Student: The target is the CRISPR type III-B/RAMP module-associated protein Cmr5, from Pseudomonadota.

Target sequence: MSKPTLEQQRAQDAWSRCGDYTKEDVNIVKGLPALIMNSGLMQVLAFCHGKKGANEKVAQHLRAWLAKRFEGTARAVDFEPFMQALLNAKPADYQAITAEAFAWLRWMRQMAPARNADKGG

Starting minibinder: QDDLEKILLKLIFAYFAADFDDPDEIKKFNKLLTEYGFPVDEDGDPNEVDYDIVDKIFDEYFDRVEERQ

The two are predicted to dock like this:
């Protein structure tokens, strides 16, 4: 049996995470790339954590994917240890984690509205 | 970055900055949408967020960003 590609793994994670997303959750996850491009990954994660609610729900899902992908650098999903891992990351590792966030969010941009539309809105 | 792209980005940041548990912040956001020509349903509740309009704003922004590249 063939091993799933990284794109397949990203897509599968996105599909499984967004199954219960509300329209608010969909809006948040679709907007995160704009925030990250303009403010950086750490600022956006901190912002979402402080806002709580749906922002933190979506941010936690992003942290969970990144923690899975970067076990050697960012193992924890919880906000404080994840942020400490980013603060301590080498620049190349931080850049790779940020690029992976965009790759995962690209799948969420497609999967989240598609799964929400299947529920009739 | 053109003028529409700047407006769309401003609306994205306003969405995230707002506390939608506060009705006054919903009103302010809806007024901002109206100011830039996005319909706030005249039959709808001005104290409600129209997540479908927000979704379209976000799609338009990313379509323009992708087109620029």
């Amino acid at each position: 049996m063939s091993k799933p590609t990284l794109e397949q793994q990203r897509a599968q994670d996105a599909w499984s995470r967004c199954g219960d997303y509300t329209k608010e959750d969909v809006n948040i996850v679709k907007g995160l790339p704009a925030l990250i491009m303009n403010s950086g990954l750490m600022q956006v994660l901190a912002f979402c954590h402080g806002k709580k609610g749906a922002n933190e729900k979506v941010a936690q899902h992003l942290r969970a994917w990144l923690a899975k992908r970067f076990e050697g650098t960012a193992r924890a999903v919880d906000f404080e240890p994840f942020m400490q891992a980013l603060l301590n990351a080498k620049p190349a590792d931080y850049q790779a984690i940020t690029a992976e966030a965009f790759a995962w969010l690209r799948w969420m941009r497609q999967m989240a509205p598609a799964r929400n539309a299947d529920k009739g809105g | 970055q053109d003028d529409l792209e700047k407006i769309l980005l401003k609306l994205i940041f306003a969405y995230f900055a707002a506390d939608f548990d506060d009705p006054d912040e919903i009103k302010k956001f809806n007024k901002l949408l109206t100011e830039y020509g996005f319909p706030v349903d005249e039959d709808g509740d001005p104290n409600e967020v129209d997540y479908d309009i927000v979704d379209k704003i976000f799609d338009e922004y990313f379509d323009r960003v992708e087109e620029r590249q």

All structures and outcomes here are computed predictions, untested by experiment.

What do Leu9Tyr and Tyr51Leu do to the binder?

Tutor: They are predicted to weaken binding greatly. In helix 3, Tyr51 lies against the target's Lys23, Glu24 and Asn27, with a backbone hydrogen bond to Asn27; the smaller leucine keeps only Lys23. In helix 1, Tyr9 adds target Ala34 and Leu35 to its Asn38 contact, but binder Phe13 loses Leu35 and Asn38. Either change could be responsible. The starting design remains our template, the best so far.

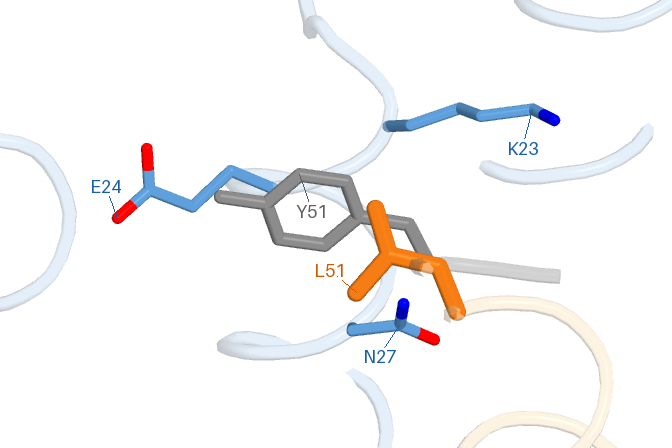
Tyr51Leu beside target Lys23, Glu24 and Asn27, with the old side chain gray, the new one orange and target residues blue. The close-ups each come from a single predicted structure, whose polar contacts are dashed; a bond that most other predictions lack is treated as absent in the text.

Student: What about Asp55Ser, in helix 3?

Tutor: It comes out far behind in the prediction. Asp55 forms a salt bridge with target Lys30, which neutral serine cannot do. That charge pair may matter in this template, but the variant has no reliable placement on the target to show what replaces it.

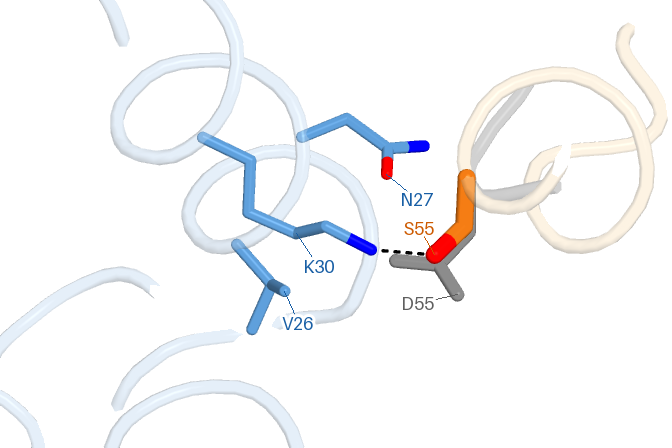
Asp55Ser with target Val26, Asn27 and Lys30.

Student: And Ala17Phe together with Asp52Tyr?

Tutor: This is a much poorer predicted binder. Ala17 in helix 1 only grazes target Lys51, while Asp52 in helix 3 pairs with target Lys23. The changes add bulky rings and remove that charge pairing, but the modelled complex is too uncertain to say which matters.

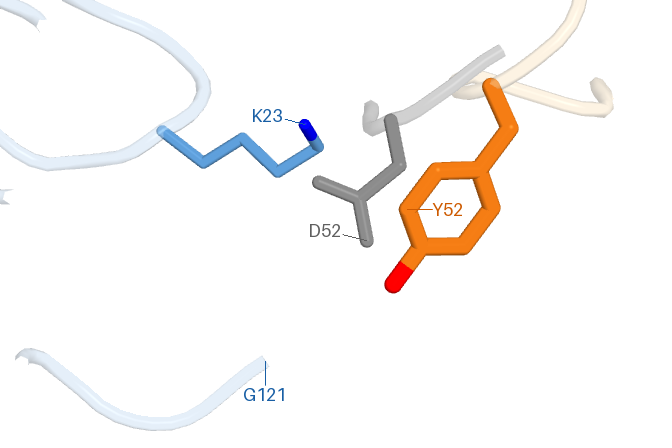
Asp52Tyr with target Lys23 and Gly121.

Student: How does Phe58Ile fare?

Tutor: It is predicted to strengthen binding, and becomes the template. From helix 3, isoleucine covers the same target residues as the ring: Asn27, Lys30 and Gly31. Elsewhere, binder Tyr15 reaches target Ile28 and binder Tyr61 hydrogen-bonds to target Asn38, while the binder's Ile12 and Asp59 lose target Ala34 and Arg109, respectively. The smaller side chain may let both helices settle differently.

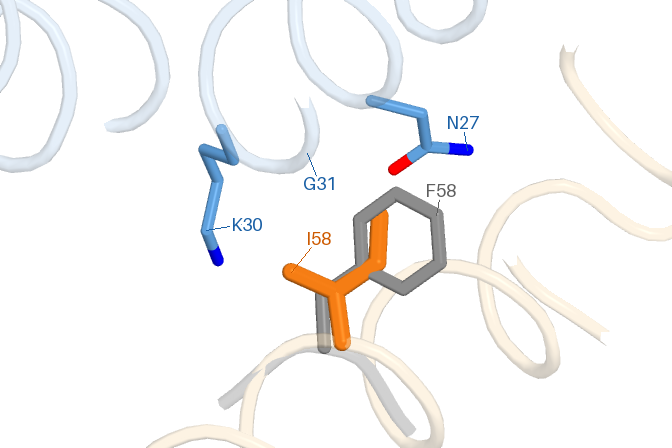
Phe58Ile with target Asn27, Lys30 and Gly31.

Student: What happens with Asp55Ser plus Phe62Tyr?

Tutor: The pair outperforms the template in silico, and both changes carry forward. Ser55 replaces the salt bridge to target Lys30 with a hydrogen bond. Further along helix 3, Tyr62 keeps the ring's contacts with target Pro33, Ala34, Met37 and Arg109, and adds hydrogen bonds to the backbone of Lys30 and Ala34. Its hydroxyl is a plausible source of the gain, though no variant isolates that change. Serine's earlier cost seems to depend on its surroundings.

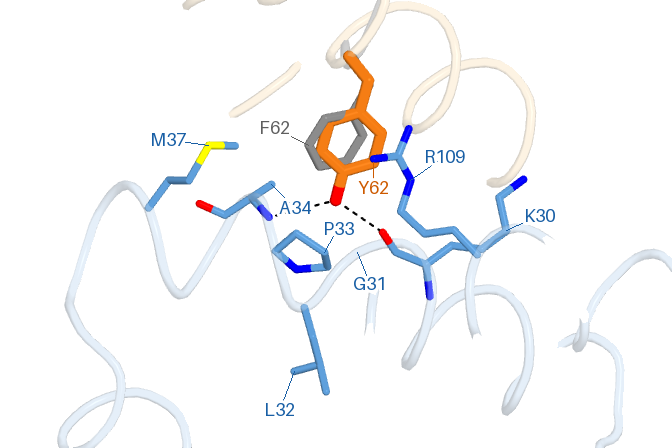
Phe62Tyr with target Lys30, Pro33, Ala34, Met37 and Arg109.

Student: Suppose the changes are Tyr15Lys and Ile58Phe?

Tutor: They are expected to hurt badly. Lysine removes the helix 1 ring that rests on target Asn27 and Ile28, and phenylalanine undoes the favorable isoleucine beside target Gly31. Both could contribute, but no trustworthy arrangement emerges from which to read new contacts.

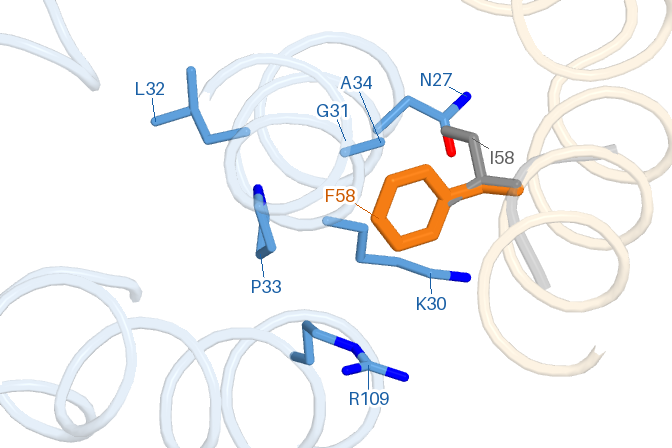
Ile58Phe, overlaid on the template's pose, with target Asn27, Lys30 and Gly31.

Student: What of Ile12Arg with Phe16Tyr, both in helix 1?

Tutor: That variant underperforms severely in silico. Ile12 makes only glancing contact, but Phe16 nestles among target Ile28, Gly31, Leu32, Leu35, Phe47 and Cys48. A hydroxyl in this largely nonpolar patch, or a charge beside it, could be costly to bury. That is an inference, since the variant's position on the target is unresolved.

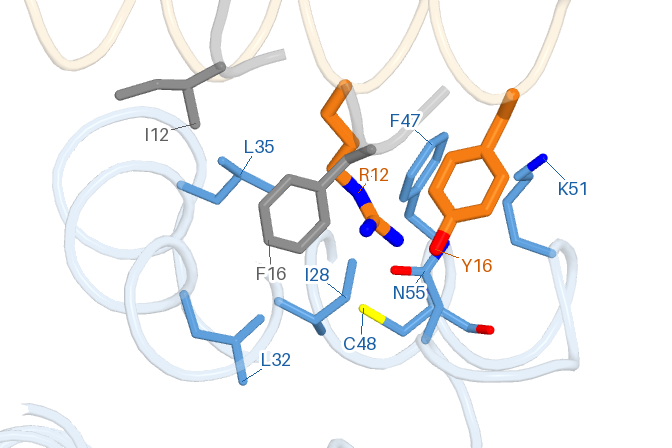
Phe16Tyr and Ile12Arg, overlaid on the template's pose, with target Ile28, Leu32, Leu35, Phe47 and Cys48.

Student: And Ser55Glu combined with Tyr62Leu?

Tutor: Together they are predicted to weaken binding sharply. Ser55 hydrogen-bonds to target Lys30, and Tyr62 to the target backbone at Lys30 and Ala34. Glutamate could still pair with the lysine, whereas leucine has no hydroxyl to offer. Without a dependable model of the complex, the cause stays open.

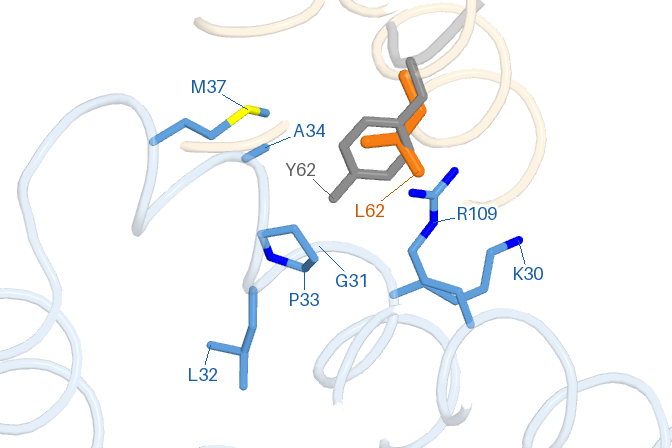
Tyr62Leu, overlaid on the template's pose, with target Lys30, Pro33, Ala34 and Arg109.

Student: What does Phe13Arg do?

Tutor: It comes out ahead in the prediction and joins the template. Phe13 in helix 1 leans on target Leu35 and Asn38; arginine instead hydrogen-bonds to target Ser39. A long polar side chain may suit this polar border of the hydrophobic patch. Binder Tyr15 also gains a hydrogen bond to the backbone of target Glu24, although some contacts go, including binder Phe16's with target Phe47.

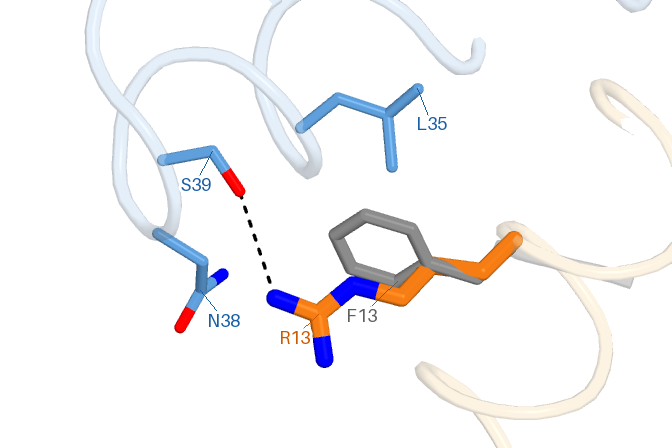
Phe13Arg with target Leu35, Asn38 and Ser39.

Student: How about Phe20Lys, in the loop after helix 1?

Tutor: It makes a far poorer predicted binder. Phe20 hardly reaches target Glu24, and lysine rests against it without forming a salt bridge. Binder Phe16 regains target Phe47 but loses Cys48, and the binder's Tyr15 and Tyr62 lose packing against target Ile28 and Ala34, respectively. The local contact does not explain the drop; perhaps the ring supports the binder's own shape.

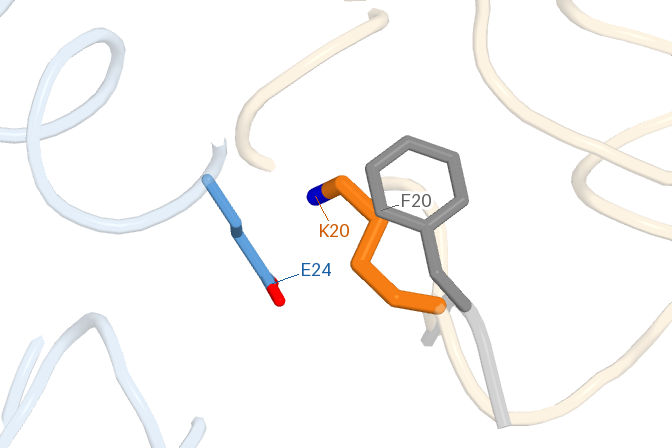
Phe20Lys with target Glu24.

Student: And if Asn47Asp accompanies Phe20Lys?

Tutor: The variant again falls far behind in the prediction. Binder Asn47 is a loop residue with no consistent target contact, and neither new side chain can be placed with confidence. The added acid evidently does not rescue Lys20, though its own effect is unknown.

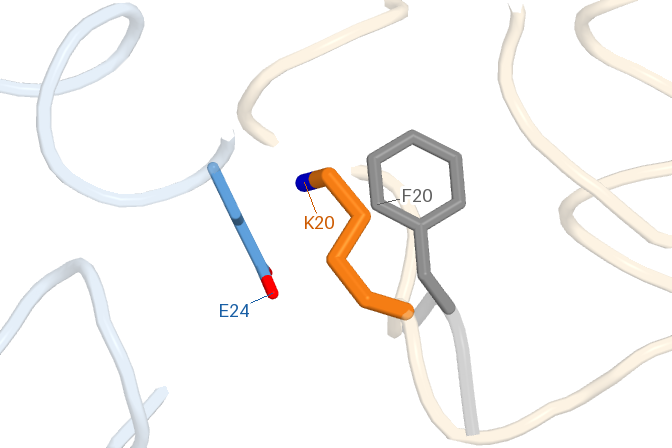
Phe20Lys, overlaid on the template's pose, with target Glu24.

Student: What follows from Glu66Val, near the end of helix 3?

Tutor: Predicted binding is about the same, so the template keeps Glu66. The glutamate just brushes target Arg109, whereas valine meets the nonpolar Pro33 and Met37 of the target. Binder Asp59 and Asp63 gain salt bridges to Arg109, but binder Tyr62 loses its hydrogen bonds to the target backbone. The gains and losses may cancel.

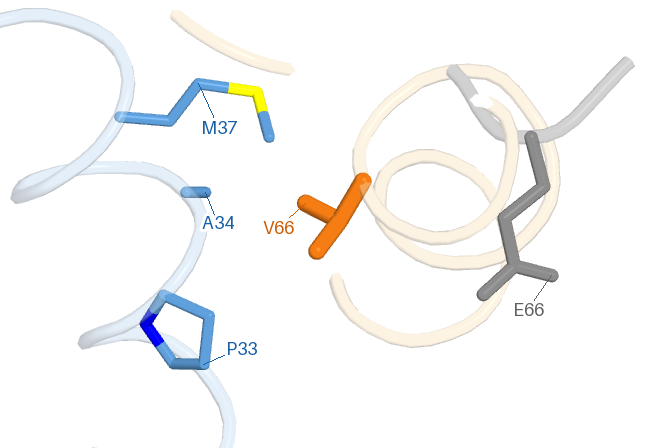
Glu66Val, with the old binder overlaid on the new pose, beside target Pro33, Ala34 and Met37.

Student: What about Ser55Glu alone?

Tutor: It is roughly level with the template in silico, and serine stays. Glutamate lies along target Lys30 and forms a salt bridge in place of serine's hydrogen bond. With binder Asp59 already pairing with that lysine, either kind of polar partner seems adequate in this template.

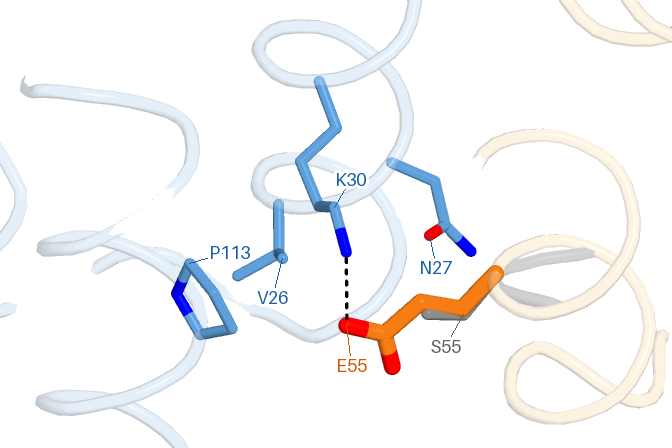
Ser55Glu with target Val26, Asn27, Lys30 and Pro113.

Student: How do Leu9Gly and Val54Ile compare with the template?

Tutor: They are expected to hurt considerably. Glycine gives up leucine's contact with target Asn38, while Ile54 in helix 3 touches target Asn27 as valine does. The binder's Arg13 and Tyr15 also lose their hydrogen bonds to the target. Flexible glycine may loosen helix 1, but the bulkier isoleucine could share the blame.

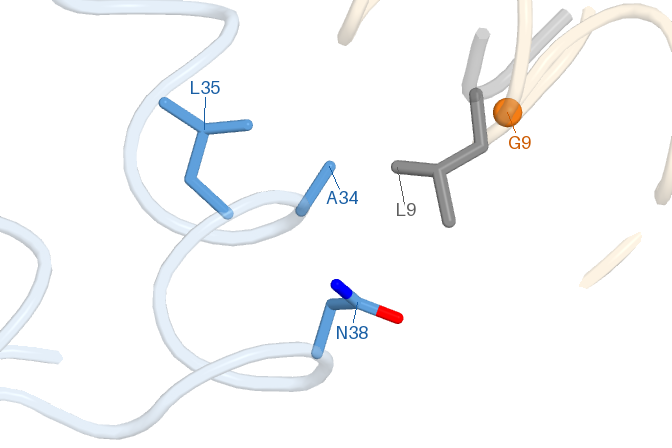
Leu9Gly with target Ala34, Leu35 and Asn38.

Student: And Val54Thr with Tyr62Glu?

Tutor: This pair underperforms in silico. Threonine, shaped much like valine, preserves the contact with target Asn27. Glu62 touches target Arg109 without a salt bridge, and loses tyrosine's hydrogen bonds and its packing on target Pro33 and Ala34. The contacts point toward position 62, although the changes are not separated.

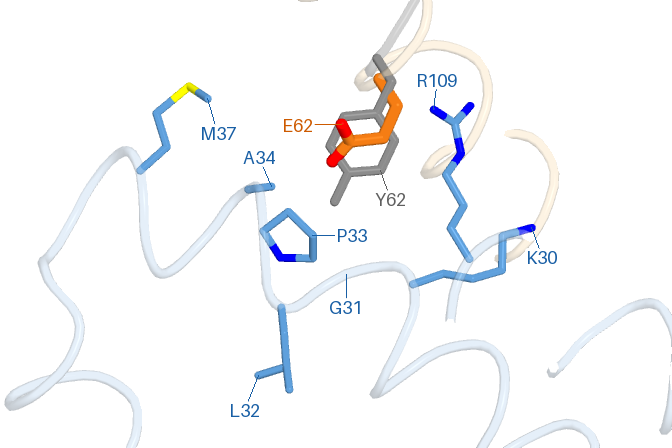
Tyr62Glu with target Lys30, Pro33, Ala34 and Arg109.

Student: What does Tyr62Leu do by itself?

Tutor: It leaves predicted binding essentially unchanged, and tyrosine stays. Leucine loses the hydrogen bonds but still contacts target Ala34 and Arg109. Binder Asp59 and Asp63 form salt bridges with Arg109, and binder Val65 reaches target Met37, which may compensate. So Ser55Glu and Tyr62Leu are each tolerated here, despite faring badly together on the earlier template with Phe13.

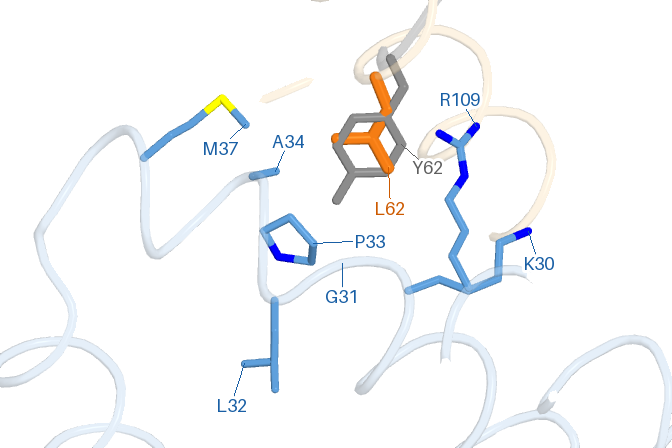
Tyr62Leu with target Lys30, Pro33, Ala34, Met37 and Arg109.

Student: Which design is best overall?

Tutor: The template carrying Phe13Arg, Asp55Ser, Phe58Ile and Phe62Tyr. It is a far better predicted binder than the start, with a confidently modelled interface.

Final sequence: QDDLEKILLKLIRAYFAADFDDPDEIKKFNKLLTEYGFPVDEDGDPNEVDYDIVSKIIDEYYDRVEERQ

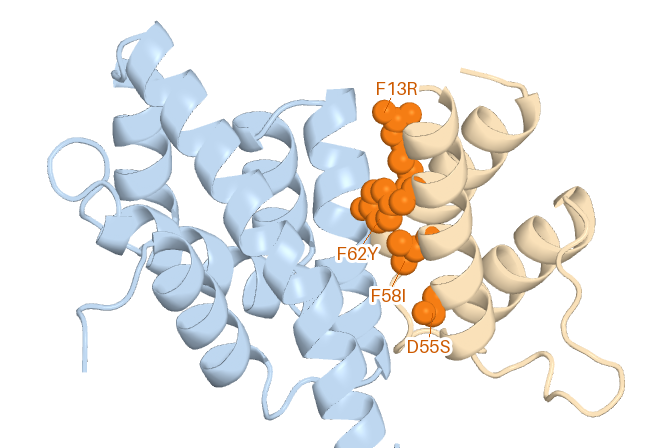
The whole final complex, target pale blue and binder pale orange, with side chains that differ from the start as orange spheres.

Student: What does this target want from a binder?

Tutor: The predictions favor two helices that combine nonpolar packing with polar contacts around it. On binder helix 1, Phe16 occupies the patch around target Ile28, Leu32 and Leu35, Tyr15 covers target Asn27 and Ile28, and Leu9 meets target Asn38. At position 13, arginine reaching target Ser39 is preferred to phenylalanine.

On binder helix 3, they favor Tyr51 against target Lys23 and Glu24, and isoleucine over phenylalanine at 58. Acids at 52 and 59 pair with target Lys23 and Lys30, and binder Tyr61 hydrogen-bonds to target Asn38. In the final template, position 55 accepts serine or glutamate, and 62 accepts tyrosine or leucine, changed one at a time.

The predictions argue against lysine at binder position 20, even though Phe20 scarcely meets the target. Less certainly, because these come in pairs, they disfavor glycine at 9, positive charge at 12 or 15, a hydroxyl at 16, large rings at 9, 17 or 52, leucine at 51 and glutamate at 62.